User: The target is the Tol-pal system-associated acyl-CoA thioesterase from Pseudomonadota.

Target sequence: MSGAEARSQAFAIELRVYYEDTDAAGVVYYANYLRFMERARNEWLRARVGGPHELASKAHVLFAVRSVDVRFQAPARLDDVLRVTADPISIRGASLAFRQGCWRGTECVCAGEVGVVCVDARTFAPRRLPRELMQVLAEASAP

Starting minibinder: SRERRSAFRALFEIDYIPFYVNGKLQKIPLPDVRPGETVTKDYPIRFKNADGEDVEFVLSIKLTFVQ

Modelled complex:
């Protein structure tokens, strides 16, 4: 399996760039790529353990961003359609790290790694990740 | 000091990176960045939790702008 095929099968959402996402030069303002990546992470979580409201109200946890390491390689512009990926690369204790990218077709607009921590919604103290998440990478690497 | 890149950004953008913690907006000031540069910065975020206890949460950011 080639790296391109593995990357194309990573969890992703699709979104279109609108005026609200762009600066006066007509390109997506760089902070908005981080918002796009956050949406992808939230949808990845929703598919497995629940959306942010459900996690806070029922499991009493939040996922807070602890680290962002992102390279901005090319601009996206109004009406571009972006595929925003979220691929878990580390799941340990209270910590979950994603490799994420924003793609316009086959062109990488930006890419990087985002680390999040599961915390108690009331106290903000670290909490162990739900069991469902702890098994995700083990299933992917099974012989 | 930080520099805004355009007037259009001020209209539809904010001069900070927004992060939500338990429904509350945390405003992370935008770093100064030039094409071809990498900026690494830690942002301590301090607030009181629901029990009135002080919390410090550090957000680490590394941004690279390829020319």
């Amino acid at each position: 399996m080639s790296g391109a095929e593995a990357r194309s099968q990573a969890f992703a959402i699709e979104l279109r760039v609108y005026y609200e996402d762009t600066d006066a030069a007509g390109v997506v303002y760089y902070a908005n790529y981080l918002r796009f990546m956050e949406r992808a992470r939230n949808e990845w979580l929703r598919a497995r353990v629940g959306g942010p409201h459900e996690l806070a109200s029922k499991a009493h946890v939040l996922f807070a961003v602890r680290s962002v390491d992102v390279r901005f390689q090319a601009p996206a512009r109004l009406d571009d359609v972006l595929r925003v990926t979220a691929d878990p690369i580390s799941i340990r204790g209270a910590s979950l790290a994603f490799r994420q990218g924003c793609w316009r077709g086959t062109e990488c607009v930006c890419a990087g790694e985002v680390g999040v921590v599961c915390v108690d919604a009331r106290t903000f103290a670290p909490r162990r990740l739900p069991r469902e998440l702890m098994q995700v990478l083990a299933e992917a690497s099974a012989p | 000091s930080r520099e805004r890149r355009s007037a259009f950004r001020a209209l539809f953008e904010i001069d900070y990176i927004p992060f939500y913690v338990n429904g509350k907006l945390q405003k992370i000031p935008l770093p100064d960045v030039r094409p071809g540069e990498t900026v690494t910065k830690d942002y301590p975020i301090r607030f009181k939790n629901a029990d009135g206890e002080d919390v410090e949460f550090v957000l680490s950011i590394k941004l690279t702008f390829v020319q």

All structures and effects of edits discussed here are computational predictions, not measurements.

Binder F65, in strand 4, packs against target Y30 and F72. What does F65->L do?

Reply: It is predicted to improve binding, so this variant becomes the best design so far. L65 keeps the contact with target Y30 and gives up F72. A smaller, more flexible hydrophobic side chain may fit beside these aromatic rings more easily, though the contacts alone don't explain the gain.

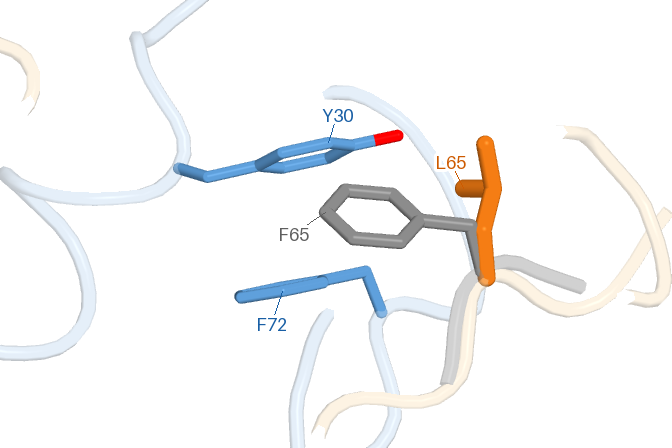
Binder edit F65->L beside target Y30 and F72, with the old side chain in gray, the new one in orange and target residues in blue. Each close-up shows one of several predicted models, with close polar atoms joined by dashes; a bond that most other predictions lack is treated as absent in the text.

User: With L65 in place, what about D51->N? This binder loop aspartate forms a salt bridge with target R122.

Reply: The edit is predicted to be neutral and is not kept. Uncharged N51 only grazes target R122 and T123. The salt bridge seems to add little, perhaps because water competes for the charges.

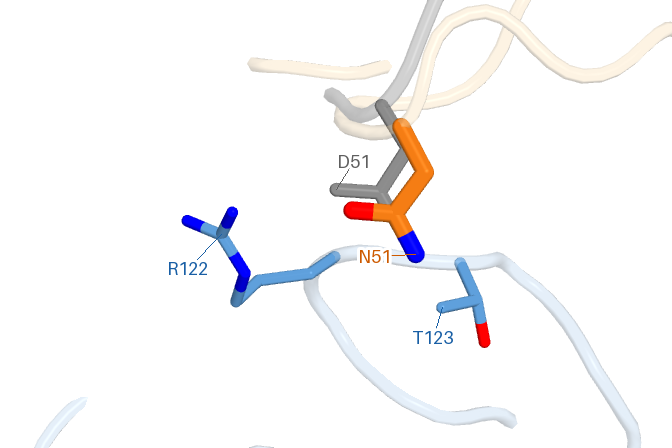
Binder edit D51->N with target R122 and T123.

User: Binder L30, in a loop, rests on target Y30 and A31. How does L30->V fare?

Reply: The calculation has no preference, so leucine stays. V30 reaches only target A31. Elsewhere, binder D15 gains a hydrogen bond to the A31 backbone, while binder F19 loses target A64 and F124. These shifts may offset one another.

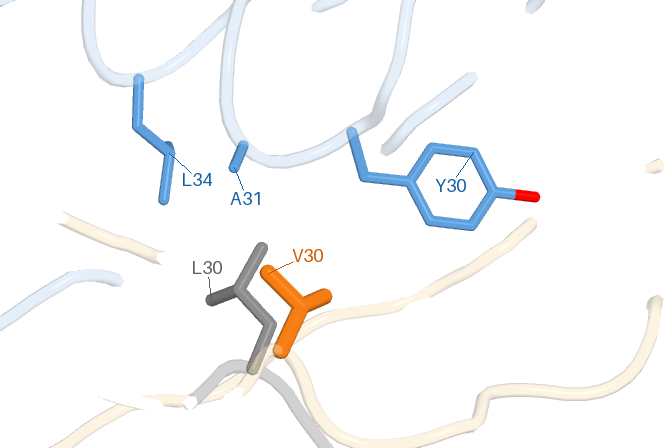
Binder edit L30->V with target Y30, A31 and L34.

User: A7, in binder helix 1, has no steady contact with the target. What happens with A7->N?

Reply: Predicted binding is about the same, and the edit is dropped. N7 lies against target A24, and the backbone of binder I14 gains a hydrogen bond to target R35. Neither addition brings an evident benefit.

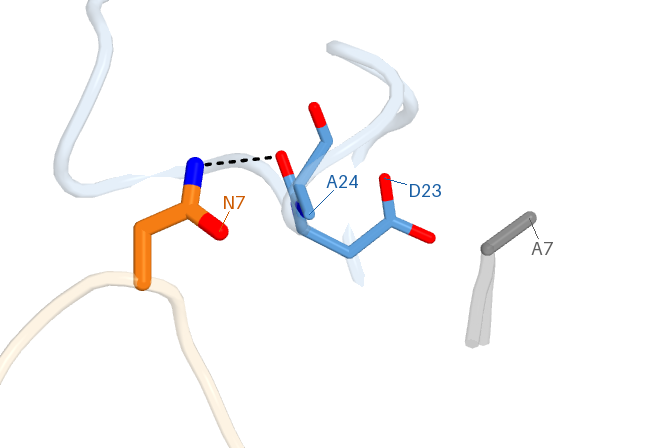
Binder edit A7->N with target D23 and A24, the old binder laid onto the new pose.

User: Binder V58, in strand 4, only brushes target R66. What about V58->P?

Reply: This is predicted to be neutral, so valine remains. P58 brushes R66 too, and binder P18 loses its packing on target R35. Proline lacks a backbone NH and often disrupts strands, but the hydrogen bonds to the target begin farther along, at binder S60, which may explain the tolerance.

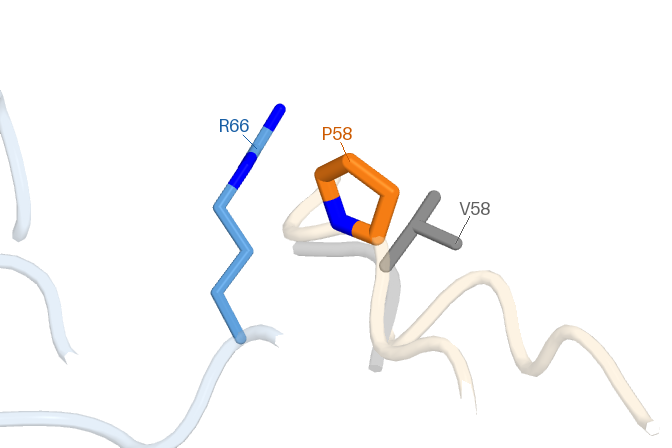
Binder edit V58->P with target R66.

User: Back at binder A7, which has no stable partner on the target, what does A7->S do?

Reply: The calculation neither favors nor disfavors it, and it is set aside. S7 makes no lasting contact either, so its hydroxyl apparently has nothing to add.

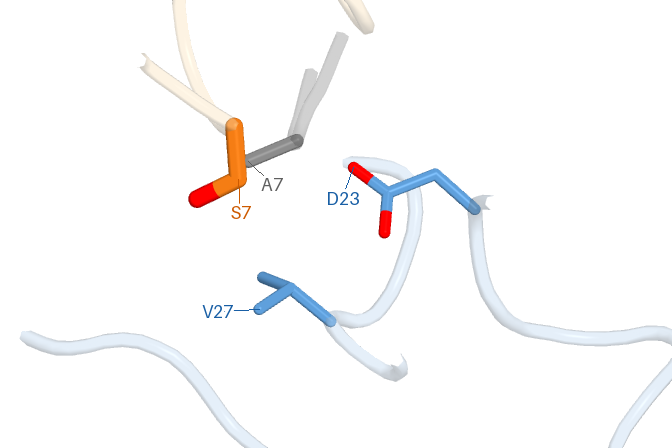
Binder edit A7->S with target D23 and V27.

User: And A7->L, putting a larger hydrophobic side chain at that same position?

Reply: It is also predicted to be neutral, and alanine stays. L7 finds no steady partner. The backbone of binder V33 gains a hydrogen bond to target Y30, while binder P18 loses target R35. With asparagine, serine and leucine all tolerated, position 7 seems peripheral.

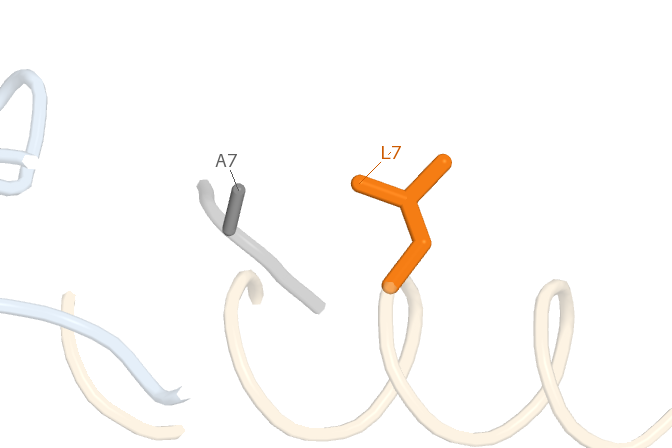
Binder edit A7->L, the old binder laid onto the new pose, with no target residue near enough to draw.

User: Binder N49, in strand 3, packs against target T123 and hydrogen-bonds to its backbone. What is the effect of N49->V?

Reply: It is predicted to impair binding severely and is rejected. V49 still touches T123, but its side chain cannot form the hydrogen bond. Binder F19 also loses target A64 and F124, and binder L30 loses target A31, although binder S60 gains packing on target S67. The asparagine amide probably holds this part of the binder against the target loop in a way that nonpolar contact cannot.

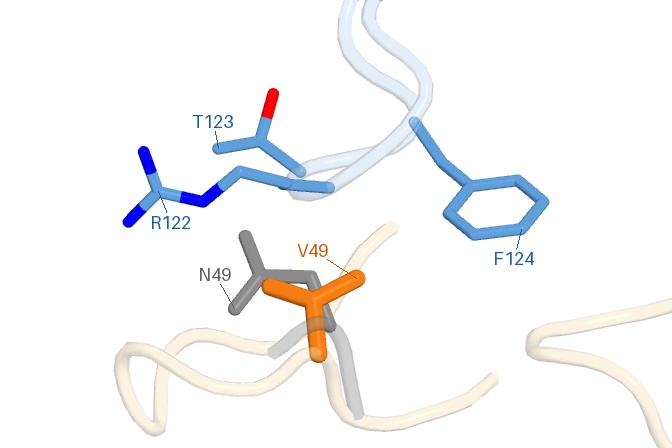
Binder edit N49->V with target R122, T123 and F124.

User: Binder V55, in strand 4, sits against target F124. How about V55->L?

Reply: Little change in binding is predicted, so the edit is not adopted. L55 only skims target T123 and F124. The backbone of binder I14 gains a hydrogen bond to target R35, while binder P18 loses its contact there. Close packing from position 55 appears dispensable, perhaps because binder F47 and F57 also cover F124.

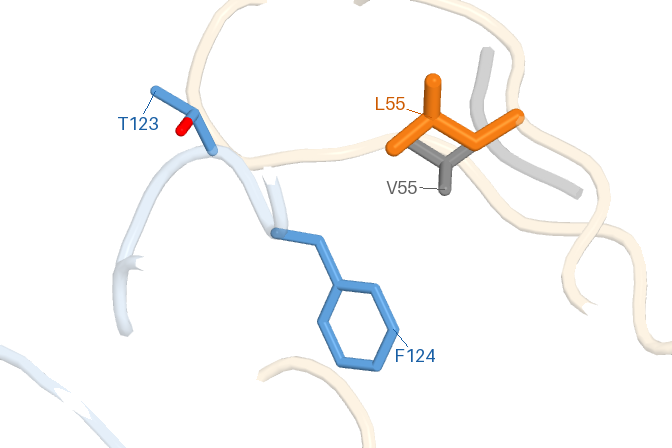
Binder edit V55->L with target T123 and F124.

User: S6, in binder helix 1, makes no consistent target contact. What does S6->T give?

Reply: A neutral prediction, leaving the best design so far unchanged. T6 has no steady contact either, so the extra methyl group probably has nothing to pack against.

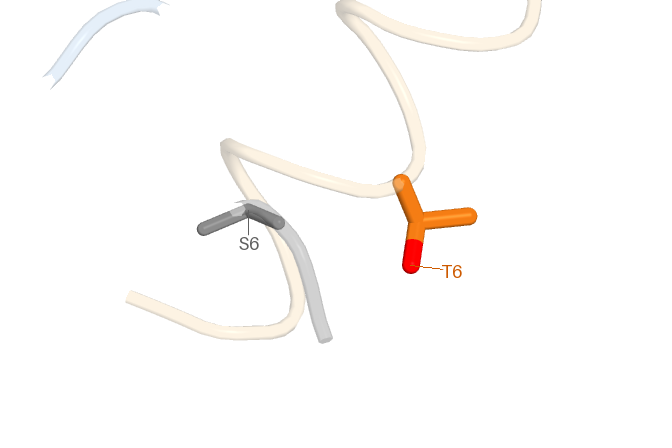
Binder edit S6->T, the old binder laid onto the new pose, with no target residue in range to draw.

User: Binder R9, in the same helix, lightly touches target D23 and Y29. What about R9->Q?

Reply: The calculation treats it as about equal, and arginine is retained. Q9 packs against target Y29 and hydrogen-bonds to it. The new bond may do little more than replace one with water.

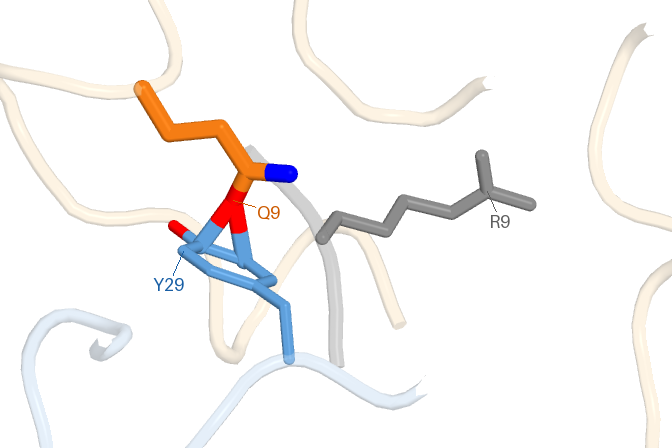
Binder edit R9->Q with target Y29, the old binder laid onto the new pose.

User: Binder F47, in strand 3, packs against target F124. How does F47->Y turn out?

Reply: It is predicted to be strongly deleterious, so phenylalanine stays. Y47 still meets target F124, but binder V55 loses that residue and binder F57 loses target A64. New packing of binder S60 on target S67 and binder L63 on target Y30 does not compensate. The added hydroxyl likely crowds a tight hydrophobic cluster, or is buried without a partner, displacing its neighbors.

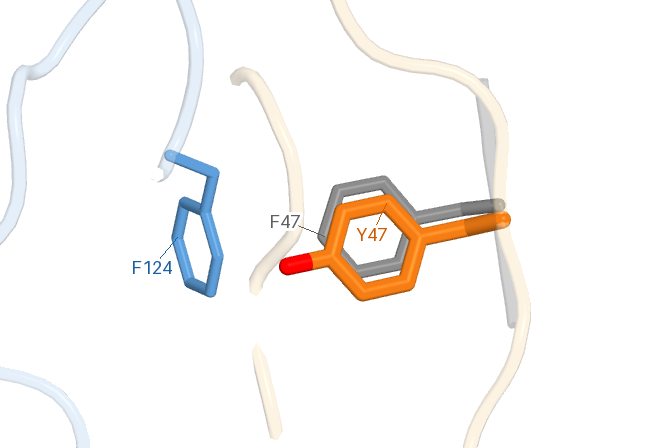
Binder edit F47->Y with target F124.

User: Binder A50, in a loop, packs against target R122, and their backbones share a hydrogen bond. What does A50->L do?

Reply: The calculation favors it, and this variant, carrying L50 and L65, is now the best design so far. L50 keeps both interactions and adds a hydrogen bond from its backbone to R122. Binder D51 now packs on R122 as well. Leucine may cover the nonpolar stem of the arginine and help settle it against the binder loop.

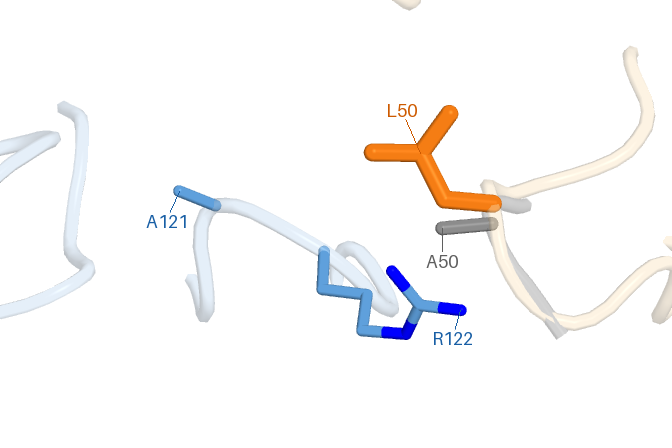
Binder edit A50->L with target A121 and R122.

User: On that background, binder L30 still contacts target Y30 and A31. What about L30->Y?

Reply: It is predicted to impair binding and is discarded. The new tyrosine keeps both contacts and also reaches target L34, so touching more is not necessarily better. Since the smaller valine is tolerated, the ring may be too bulky or its hydroxyl poorly placed against this target helix.

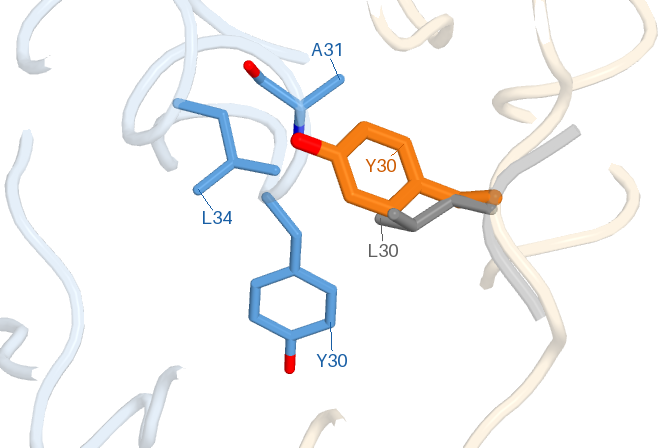
Binder edit L30->Y with target Y30, A31 and L34.

User: Binder D51 now has both packing and a salt bridge with target R122. What happens with D51->A?

Reply: It is predicted to be neutral, and aspartate remains. A51 makes only glancing contact with target R122 and T123, and binder E13 loses target Y29. Together with D51->N, this suggests that the negative charge is optional.

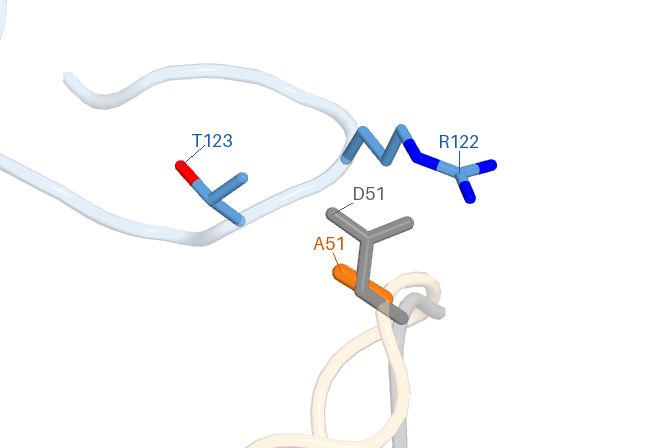
Binder edit D51->A with target R122 and T123.

User: T40, in binder strand 3, has no stable contact with the target. How does T40->S fare?

Reply: Predicted binding is essentially unchanged, so threonine stays. S40 has no steady contact either, and binder E13 again loses target Y29 at no apparent cost. Position 40 probably lies too far from the interface for this small change to matter.

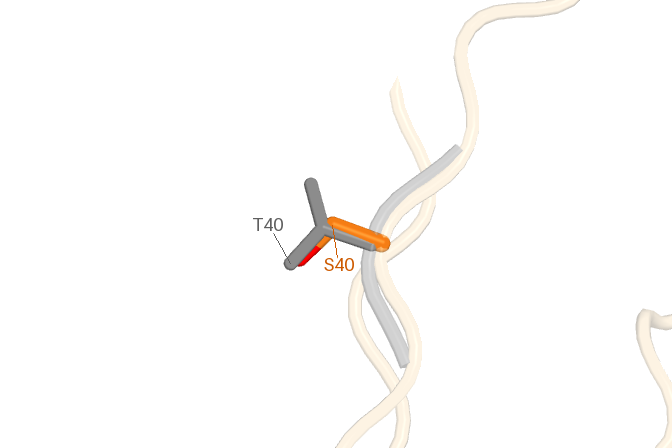
Binder edit T40->S, with no target residue close enough to draw.

User: Binder F19, in strand 1, packs against target A64 and F124. What about F19->L?

Reply: It is disfavored by the calculation and is not kept. L19 makes no steady target contact, and binder E13 loses target Y29. Leucine may be too short to fill the ring's place. However, the L30->V variant loses the same F19 contacts without a net penalty, so the ring might also support the binder's own packing.

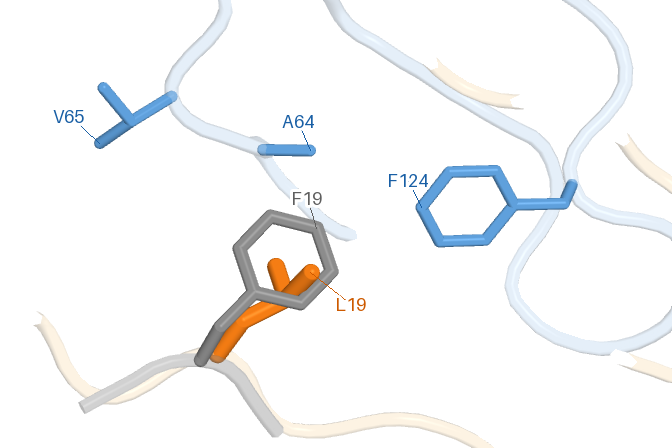
Binder edit F19->L with target A64, V65 and F124.

User: Which design is best overall, and what does this target want from a binder?

Reply: The best carries F65->L and A50->L, and is predicted to bind better than the starting design, with a confidently modelled interface.

Final sequence: SRERRSAFRALFEIDYIPFYVNGKLQKIPLPDVRPGETVTKDYPIRFKNLDGEDVEFVLSIKLTLVQ

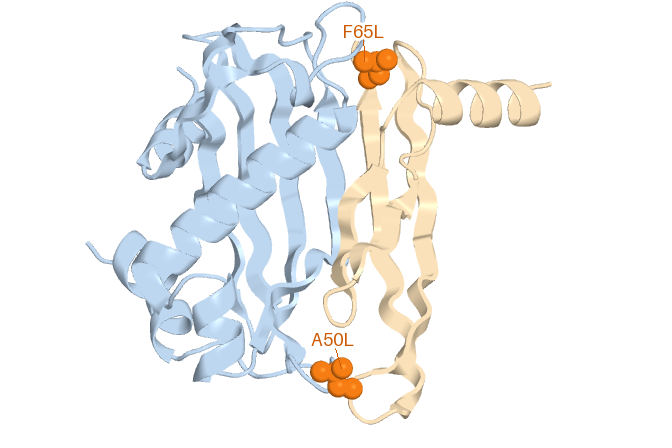
The final complex, with the target in pale blue, the binder in pale orange and the side chains that differ from the start as orange spheres.

The modelled interface is built on strand pairing: binder S60, K62, T64 and V66 form backbone hydrogen bonds along target R66, V68, V70 and F72. Binder F57 and L59 pack around target V65 and R66, and binder Y16, I17 and P18 meet target L34 and R35. None of these binder positions is edited, so their side-chain preferences remain untested.

Around target F124, the predictions favor a hydrophobic cluster with phenylalanine at binder positions 19 and 47, while position 55 accepts valine or leucine. At the neighboring target loop, they favor asparagine at binder 49 to hydrogen-bond to the T123 backbone, and leucine at binder 50 against R122. Near target Y30, they favor moderate aliphatic side chains: leucine at binder 65, and leucine or valine at binder 30.

The predictions argue most strongly against adding a hydroxyl at binder 47 or replacing the amide at 49 with valine, and also against leucine at 19 or tyrosine at 30. They show little preference for the charge at binder 51, or among the side chains tried at 6, 7, 9, 40 and 58.